# Minibinder designs against a DUF2591 domain-containing protein

The target is a DUF2591 domain-containing protein from Alphaproteobacteria.

Target sequence: MSAPQTVADVLEAAAKLIEPEGAWTQGSLARDENGRMVLPRDADACCWCASGAIMHYGGDAPNDAWSNFSATIGGVIPHWNDHQGRTQAEVVAKLREAAALAREQGL

Starting binder sequence: SSAVSKVIRDHFKEFDDYIKANAGKLSDEEIAAKAREVVNRLVAKIREVDPGMSQEELKNIVFLVRIQFGYFVGSIDN

The predicted pose of the binder on its target:
């Protein structure tokens, strides 16, 4: 599959990126296999928070997908991702929900 | 670039080590002050290892680094 081109495609790609066991994290945009913090596009990155997963695909600055997801959750993405009791399944599902809404809007 | 990537990883490690070494002992203001100090040194080092980096690319890197360090400073609700 080519690089994601729309807001919806970025959000779905982010969901797919963090869906595997161990691919989601809290407290950092991304981490390497030793748990050390890296930027989302670092070649060694192997797990991401919701923001990191979006920024893996969505360019060098906050992009429309990141802003769209922030609007969907009604808040600051890192704080929502790191909320006590947040789960990987919940984050994947919310990213897919946001992707579906964006797709309905032609985004 | 791999050189810029290494600079960023090294500064992330430095900040994380600092926070862990002082766990429970730092105010939000002290954490923010350290974050600013580390960001300033990170920018200087990037300019040294990649002097051709555009101002826009550097701004984007600093923005992401600040989001990363914000995990430690406390939250803005909303």
């Amino acid at each position: 599959m080519s690089a994601p081109q729309t807001v919806a495609d970025v959000l779905e790609a982010a969901a797919k990126l963090i869906e595997p066991e161990g691919a989601w994290t809290q407290g950092s945009l991304a981490r390497d296999e030793n748990g050390r913090m890296v930027l989302p596009r670092d070649a060694d990155a192997c797990c991401w928070c919701a923001s990191g997963a979006i920024m893996h695909y969505g360019g060098d600055a906050p992009n429309d997908a990141w802003s769209n997801f922030s609007a969907t959750i009604g808040g600051v993405i890192p704080h929502w991702n790191d909320h006590q009791g947040r789960t990987q399944a919940e984050v994947v599902a919310k990213l897919r929900e946001a992707a579906a809404l964006a797709r309905e809007q032609g985004l | 670039s791999s050189a810029v990537s290494k600079v960023i990883r090294d500064h992330f490690k430095e900040f994380d080590d600092y926070i862990k070494a002082n766990a429970g002992k730092l105010s939000d203001e002290e954490i923010a002050a350290k974050a600013r100090e580390v960001v300033n040194r990170l920018v200087a080092k990037i300019r040294e290892v990649d002097p051709g980096m555009s101002q826009e690319e550097l701004k984007n890197i600093v923005f992401l680094v600040r989001i990363q360090f914000g995990y430690f400073v406390g939250s803005i609700d909303n």

All structures and outcomes described here are computed rather than measured.

## The contacts around target M37 and S28

The first design makes two changes, F12V and L64M, to the starting binder. Binder F12, in helix 1, lies against target M37, V38 and L39, while binder L64, in helix 3, rests on target M55. Predicted affinity for this variant goes down sharply. The binder cannot be placed on the target with confidence, so there are no new contacts to read, and the two changes cannot be separated here. The starting binder remains the parent, meaning the best design so far, from which the next is made.

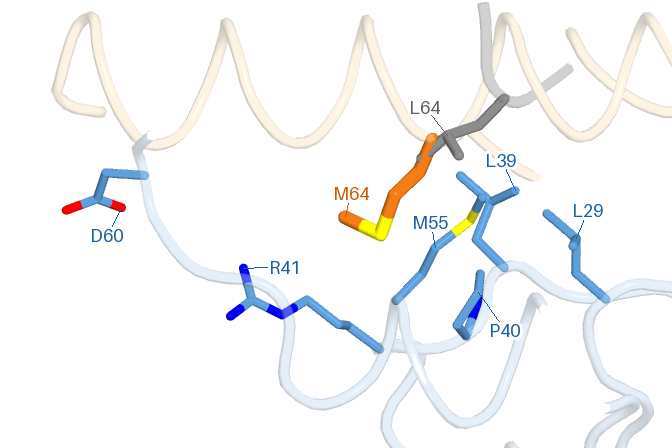
L64M is shown with target L29, L39, P40, R41, M55 and D60, with the old side chain in gray, the new one in orange and target residues in blue. Here and below, any dashes link polar atoms that lie close in one sampled model; the description keeps to bonds found in a majority of the models.

Q68H changes a helix 3 glutamine that hydrogen bonds to target S28 and the backbone of L29, and also packs against S28 and M37. In the prediction, the change hurts binding badly. No reliable bound structure emerges. A rigid imidazole ring may be unable to put its polar atoms where the glutamine amide does.

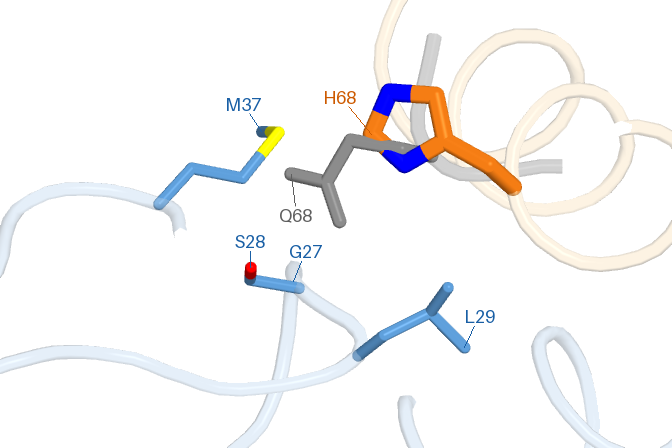
Q68H is shown with target G27, S28, L29 and M37.

Q68A cuts the same glutamine, the partner of target S28, L29 and M37, back to a methyl group. The change is expected to render the binder far less potent than the parent at binding the target. Again the bound arrangement is uncertain. Alanine has no side-chain hydrogen bonds to offer and fills less space, and either could account for the loss.

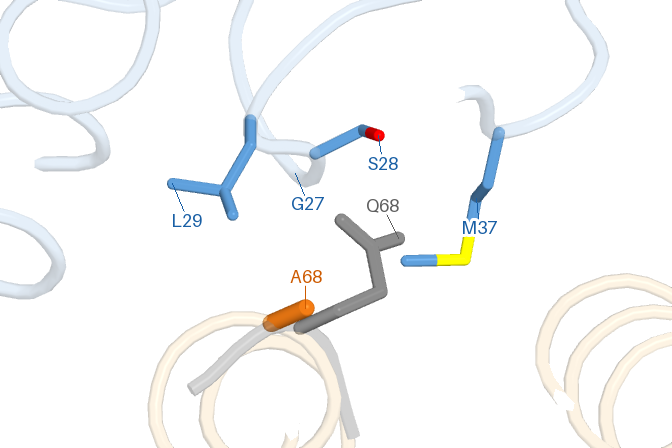
Q68A is shown beside target G27, S28, L29 and M37.

Y71M replaces a helix 3 tyrosine that lies against target G27, S28, P78 and D82. With this variant, interaction with the target is predicted to be favoured, and the design becomes the parent. Binder M71 still touches target G27, S28 and P78, but not D82. A flexible, nonpolar side chain may settle into this spot more easily than a bulky phenol ring.

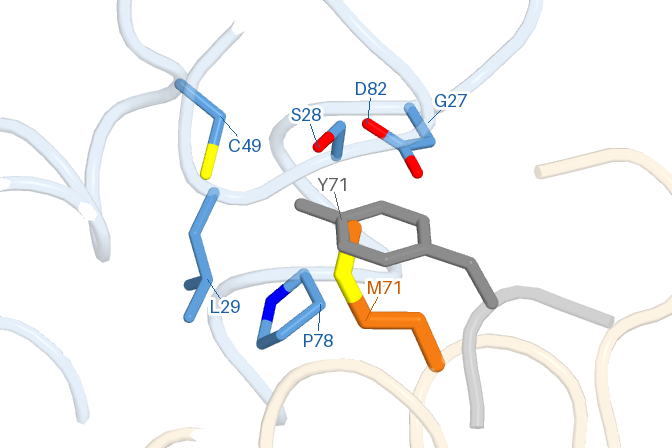
Y71M is shown among target G27, S28, L29, C49, P78 and D82.

## The target loops at L39 and L29

The next design combines I8L and R9N in helix 1. Binder I8 touches target L39, and binder R9 lies along target V38 while forming salt bridges with D42 and D44. The computed binding call is much weakened relative to the parent, with no dependable placement of the binder. Asparagine is short and neutral, so it cannot keep the salt bridges, but leucine also reshapes position 8, and the loss cannot be assigned to either change.

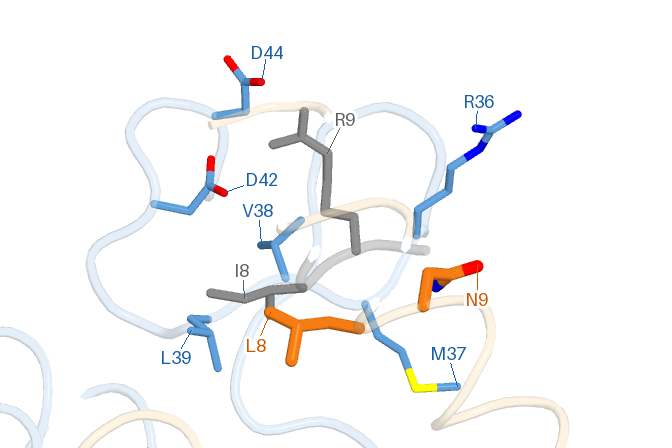
R9N and I8L are shown with target R36, M37, V38, L39, D42 and D44.

Q68E puts a carboxylate in place of the binder amide that hydrogen bonds to target S28 and the L29 backbone. The predicted consequence is weakened binding. Binder E68 keeps both hydrogen bonds and the packing on target S28 and M37, although binder I67 loses contact with target W66. The likely cost is that of partly burying a negative charge among uncharged partners. A carboxylate also lacks the amide's ability to donate hydrogen bonds.

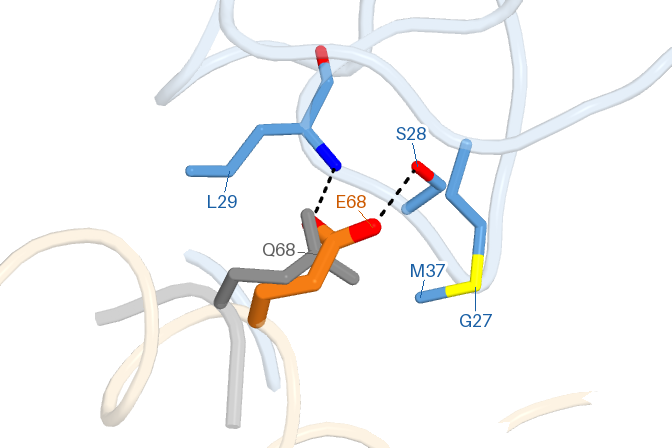
Q68E is shown with target G27, S28, L29 and M37.

I8E makes the binder residue that rests on target L39 acidic. Predicted affinity for the I8E variant goes down. Binder E8 still reaches target L39, so the contact survives, but a charged side chain is probably a poorer neighbour for leucine than the branched hydrocarbon of isoleucine.

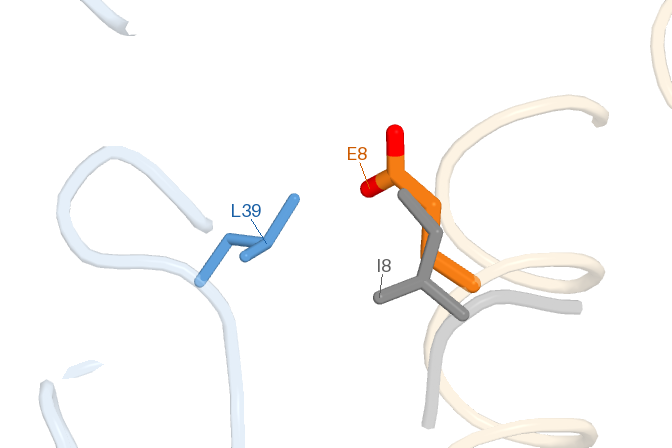
I8E is shown next to target L39.

Q68N shortens by one carbon the binder side chain that meets target S28, L29 and M37. When binding is computed for this design, the change hurts it. Binder N68 still hydrogen bonds to target S28 and the L29 backbone, but its packing shifts from S28 and M37 to S28 and L29. This suggests that an amide alone is not enough, and that glutamine's length lets it make those bonds while also covering target M37.

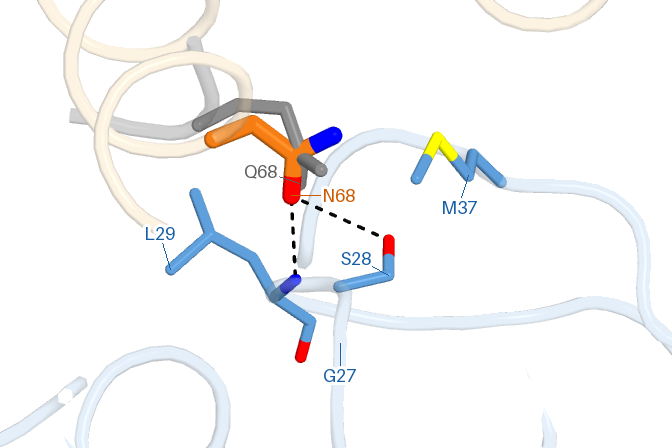
Q68N is shown beside target G27, S28, L29 and M37.

I67A trims a helix 3 isoleucine that, in the parent, sits against target L29, M55 and W66. The prediction is that I67A renders the binder less potent at binding the target. Binder A67 only grazes target L29 and M55 and no longer reaches W66. A hydrogen bond appears elsewhere, between binder S5 and target D42, but it apparently does not make up for the lost hydrophobic packing.

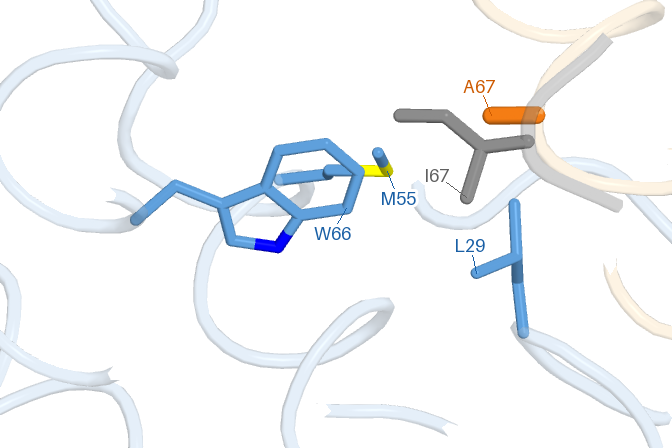
I67A is shown with target L29, M55 and W66.

## Binder helix 1 along target R36 to D42

K13S replaces a helix 1 lysine that only brushes target R36. With this variant, the modelled interaction is essentially unaffected, and the parent is kept. Binder S13 has no lasting contact with the target. The position seems to lie at the rim of the interface, where lysine contributes little.

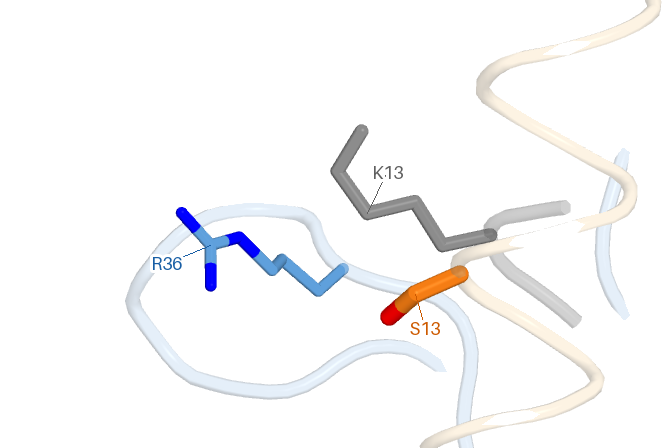
K13S is shown near target R36.

F12V, now on its own, takes away the binder ring that spans target M37, V38 and L39. The computed binding call is greatly weakened relative to the parent, and the binder has no well-defined position on the target. Valine is probably too small to cover this hydrophobic stretch, and it is also less suited to a helix. F12V could therefore explain the first design's result by itself, though the effect of L64M remains unknown.

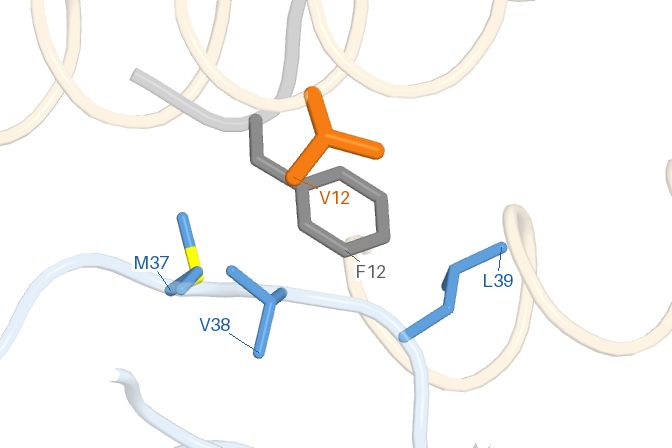
F12V is shown with target M37, V38 and L39.

I8R places a long, basic side chain where the binder's isoleucine meets target L39. The predicted consequence is severely weakened binding. Binder R8 still touches target L39 and even forms a salt bridge with D42, but its neighbour, binder R9, loses its packing on target V38. The adjacent arginines may crowd or repel each other. Together with I8E, this suggests that position 8 takes poorly to a charge of either sign.

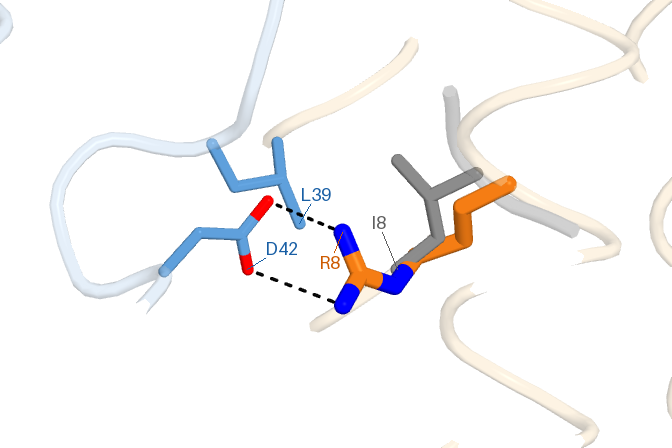
I8R is shown with target L39 and D42.

## Binder helix 3 and target D60 to W66

E56K and S75N change two widely separated residues of binder helix 3, neither of which holds a steady contact with the target in the parent. Predicted affinity for this variant goes up sharply, and both changes are carried forward with Y71M. Binder K56 forms a salt bridge with target D60, binder L64 gains contact with target A61, and binder N75 has no lasting partner. Turning a negative charge positive near target D60 is a plausible reason for the gain, but neither change is tested alone, so the credit belongs to the pair.

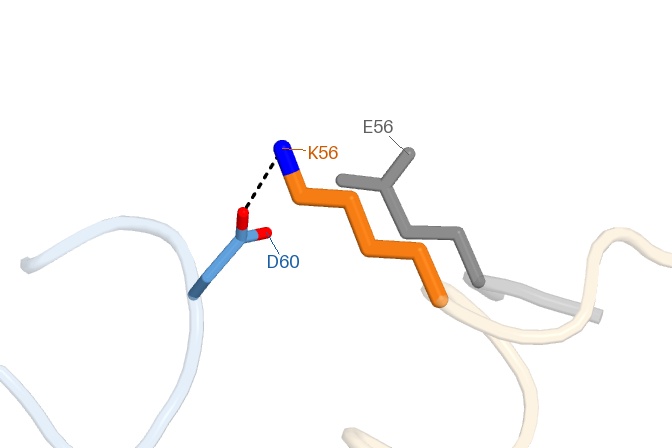
E56K is shown with target D60.

F63L replaces a helix 3 phenylalanine that lies across target A61, P62 and W66. In the prediction, the change hurts binding. Binder L63 keeps only target P62. Binder I67 gains contact with target M55, but binder K56 loses its salt bridge to target D60, and binder L64 and Q68 lose their packing on target A61 and M37, respectively. The broad aromatic ring may help seat the whole helix, which would explain effects so far from the change.

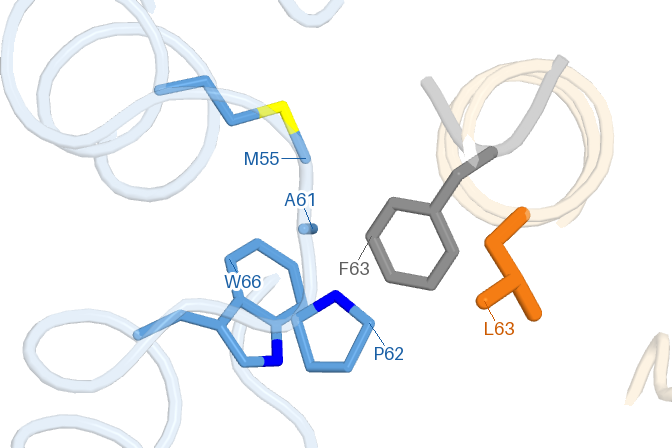
F63L is shown among target M55, A61, P62 and W66.

## The surface around target M37 and R36

F72I exchanges the helix 3 ring that rests on target M37 for a smaller, branched side chain. The change is expected to render the binder more potent at binding the target, and this design becomes the parent. Binder I72 keeps the contact with target M37. Elsewhere, binder I61 now reaches target L39 and binder M71 reaches target C49, while binder L64 leaves target A61. Less bulk at position 72 may let helix 3 settle more snugly against the target.

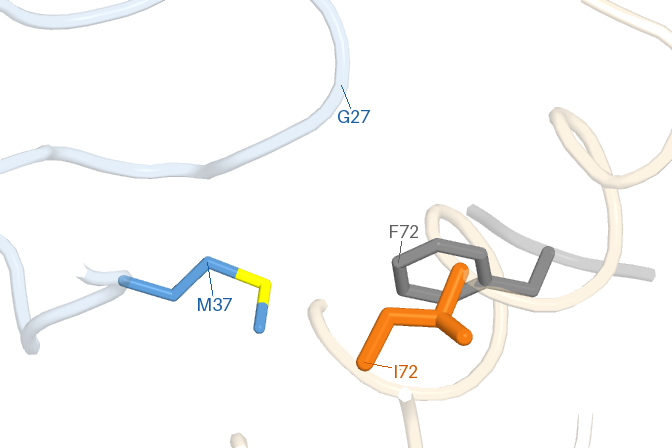
F72I is shown with target G27 and M37.

K13D reverses the charge of the helix 1 lysine, which in this parent makes only glancing contact with target M37. With this variant, interaction with the target is predicted to be about the same, so the parent stays. Binder D13 and D10 both form salt bridges with target R36, but binder R9 also moves against R36, bringing two positive charges together. The attraction and repulsion may offset each other, and salt bridges at an exposed rim often add little, which fits the similar result for K13S.

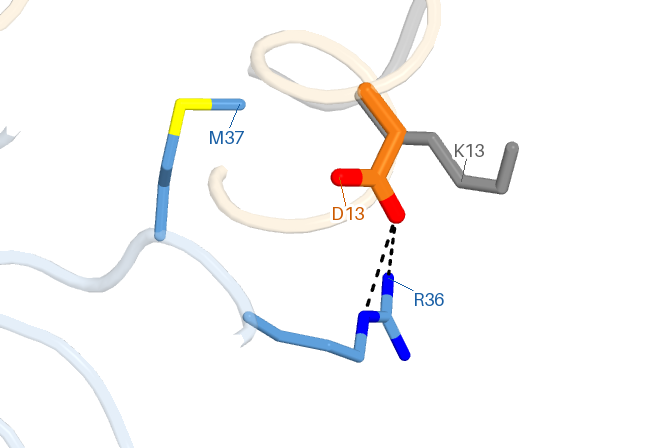
K13D is shown with target R36 and M37.

## The whole interface

The best design overall carries E56K, Y71M, F72I and S75N. It is predicted to bind far better than the starting binder, and its interface is modelled with confidence.

Best binder sequence: SSAVSKVIRDHFKEFDDYIKANAGKLSDEEIAAKAREVVNRLVAKIREVDPGMSQKELKNIVFLVRIQFGMIVGNIDN

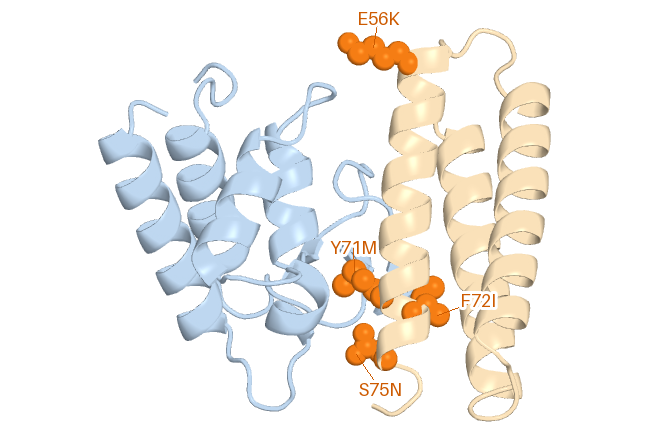
The whole complex is shown with the target in pale blue, the binder in pale orange and the side chains that differ from the start as orange spheres.

On binder helix 1, the predictions favor hydrophobic cover for target M37, V38 and L39, supplied by the large ring of F12 and the uncharged I8. Binder R9 adds packing on target V38 and a salt bridge with D42, although its contribution is never isolated, and binder D16 also touches target M37. Position 13 is tolerant, with lysine, serine and aspartate faring about equally.

On binder helix 3, they favor glutamine at 68, whose neutral amide hydrogen bonds in the best design to target S28 and the backbones of G27 and L29. Nonpolar side chains surround it. Binder F63 and I67 cover target W66, binder I61 and L64 meet target L39, and binder L64, I67 and M71 gather around target L29. Size matters by position: phenylalanine is preferred to leucine at 63, whereas methionine at 71 and isoleucine at 72 do better than the aromatic residues they replace. Binder K56 and N75 are favored as a pair, though the salt bridge to target D60 is not among the best design's steady contacts.

The predictions argue against shrinking binder F12, F63 or I67, putting a charge at position 8, or replacing Q68, even with a close relative. They also caution against judging a change by a new salt bridge alone, since such bridges appear here in better, equal and much worse designs.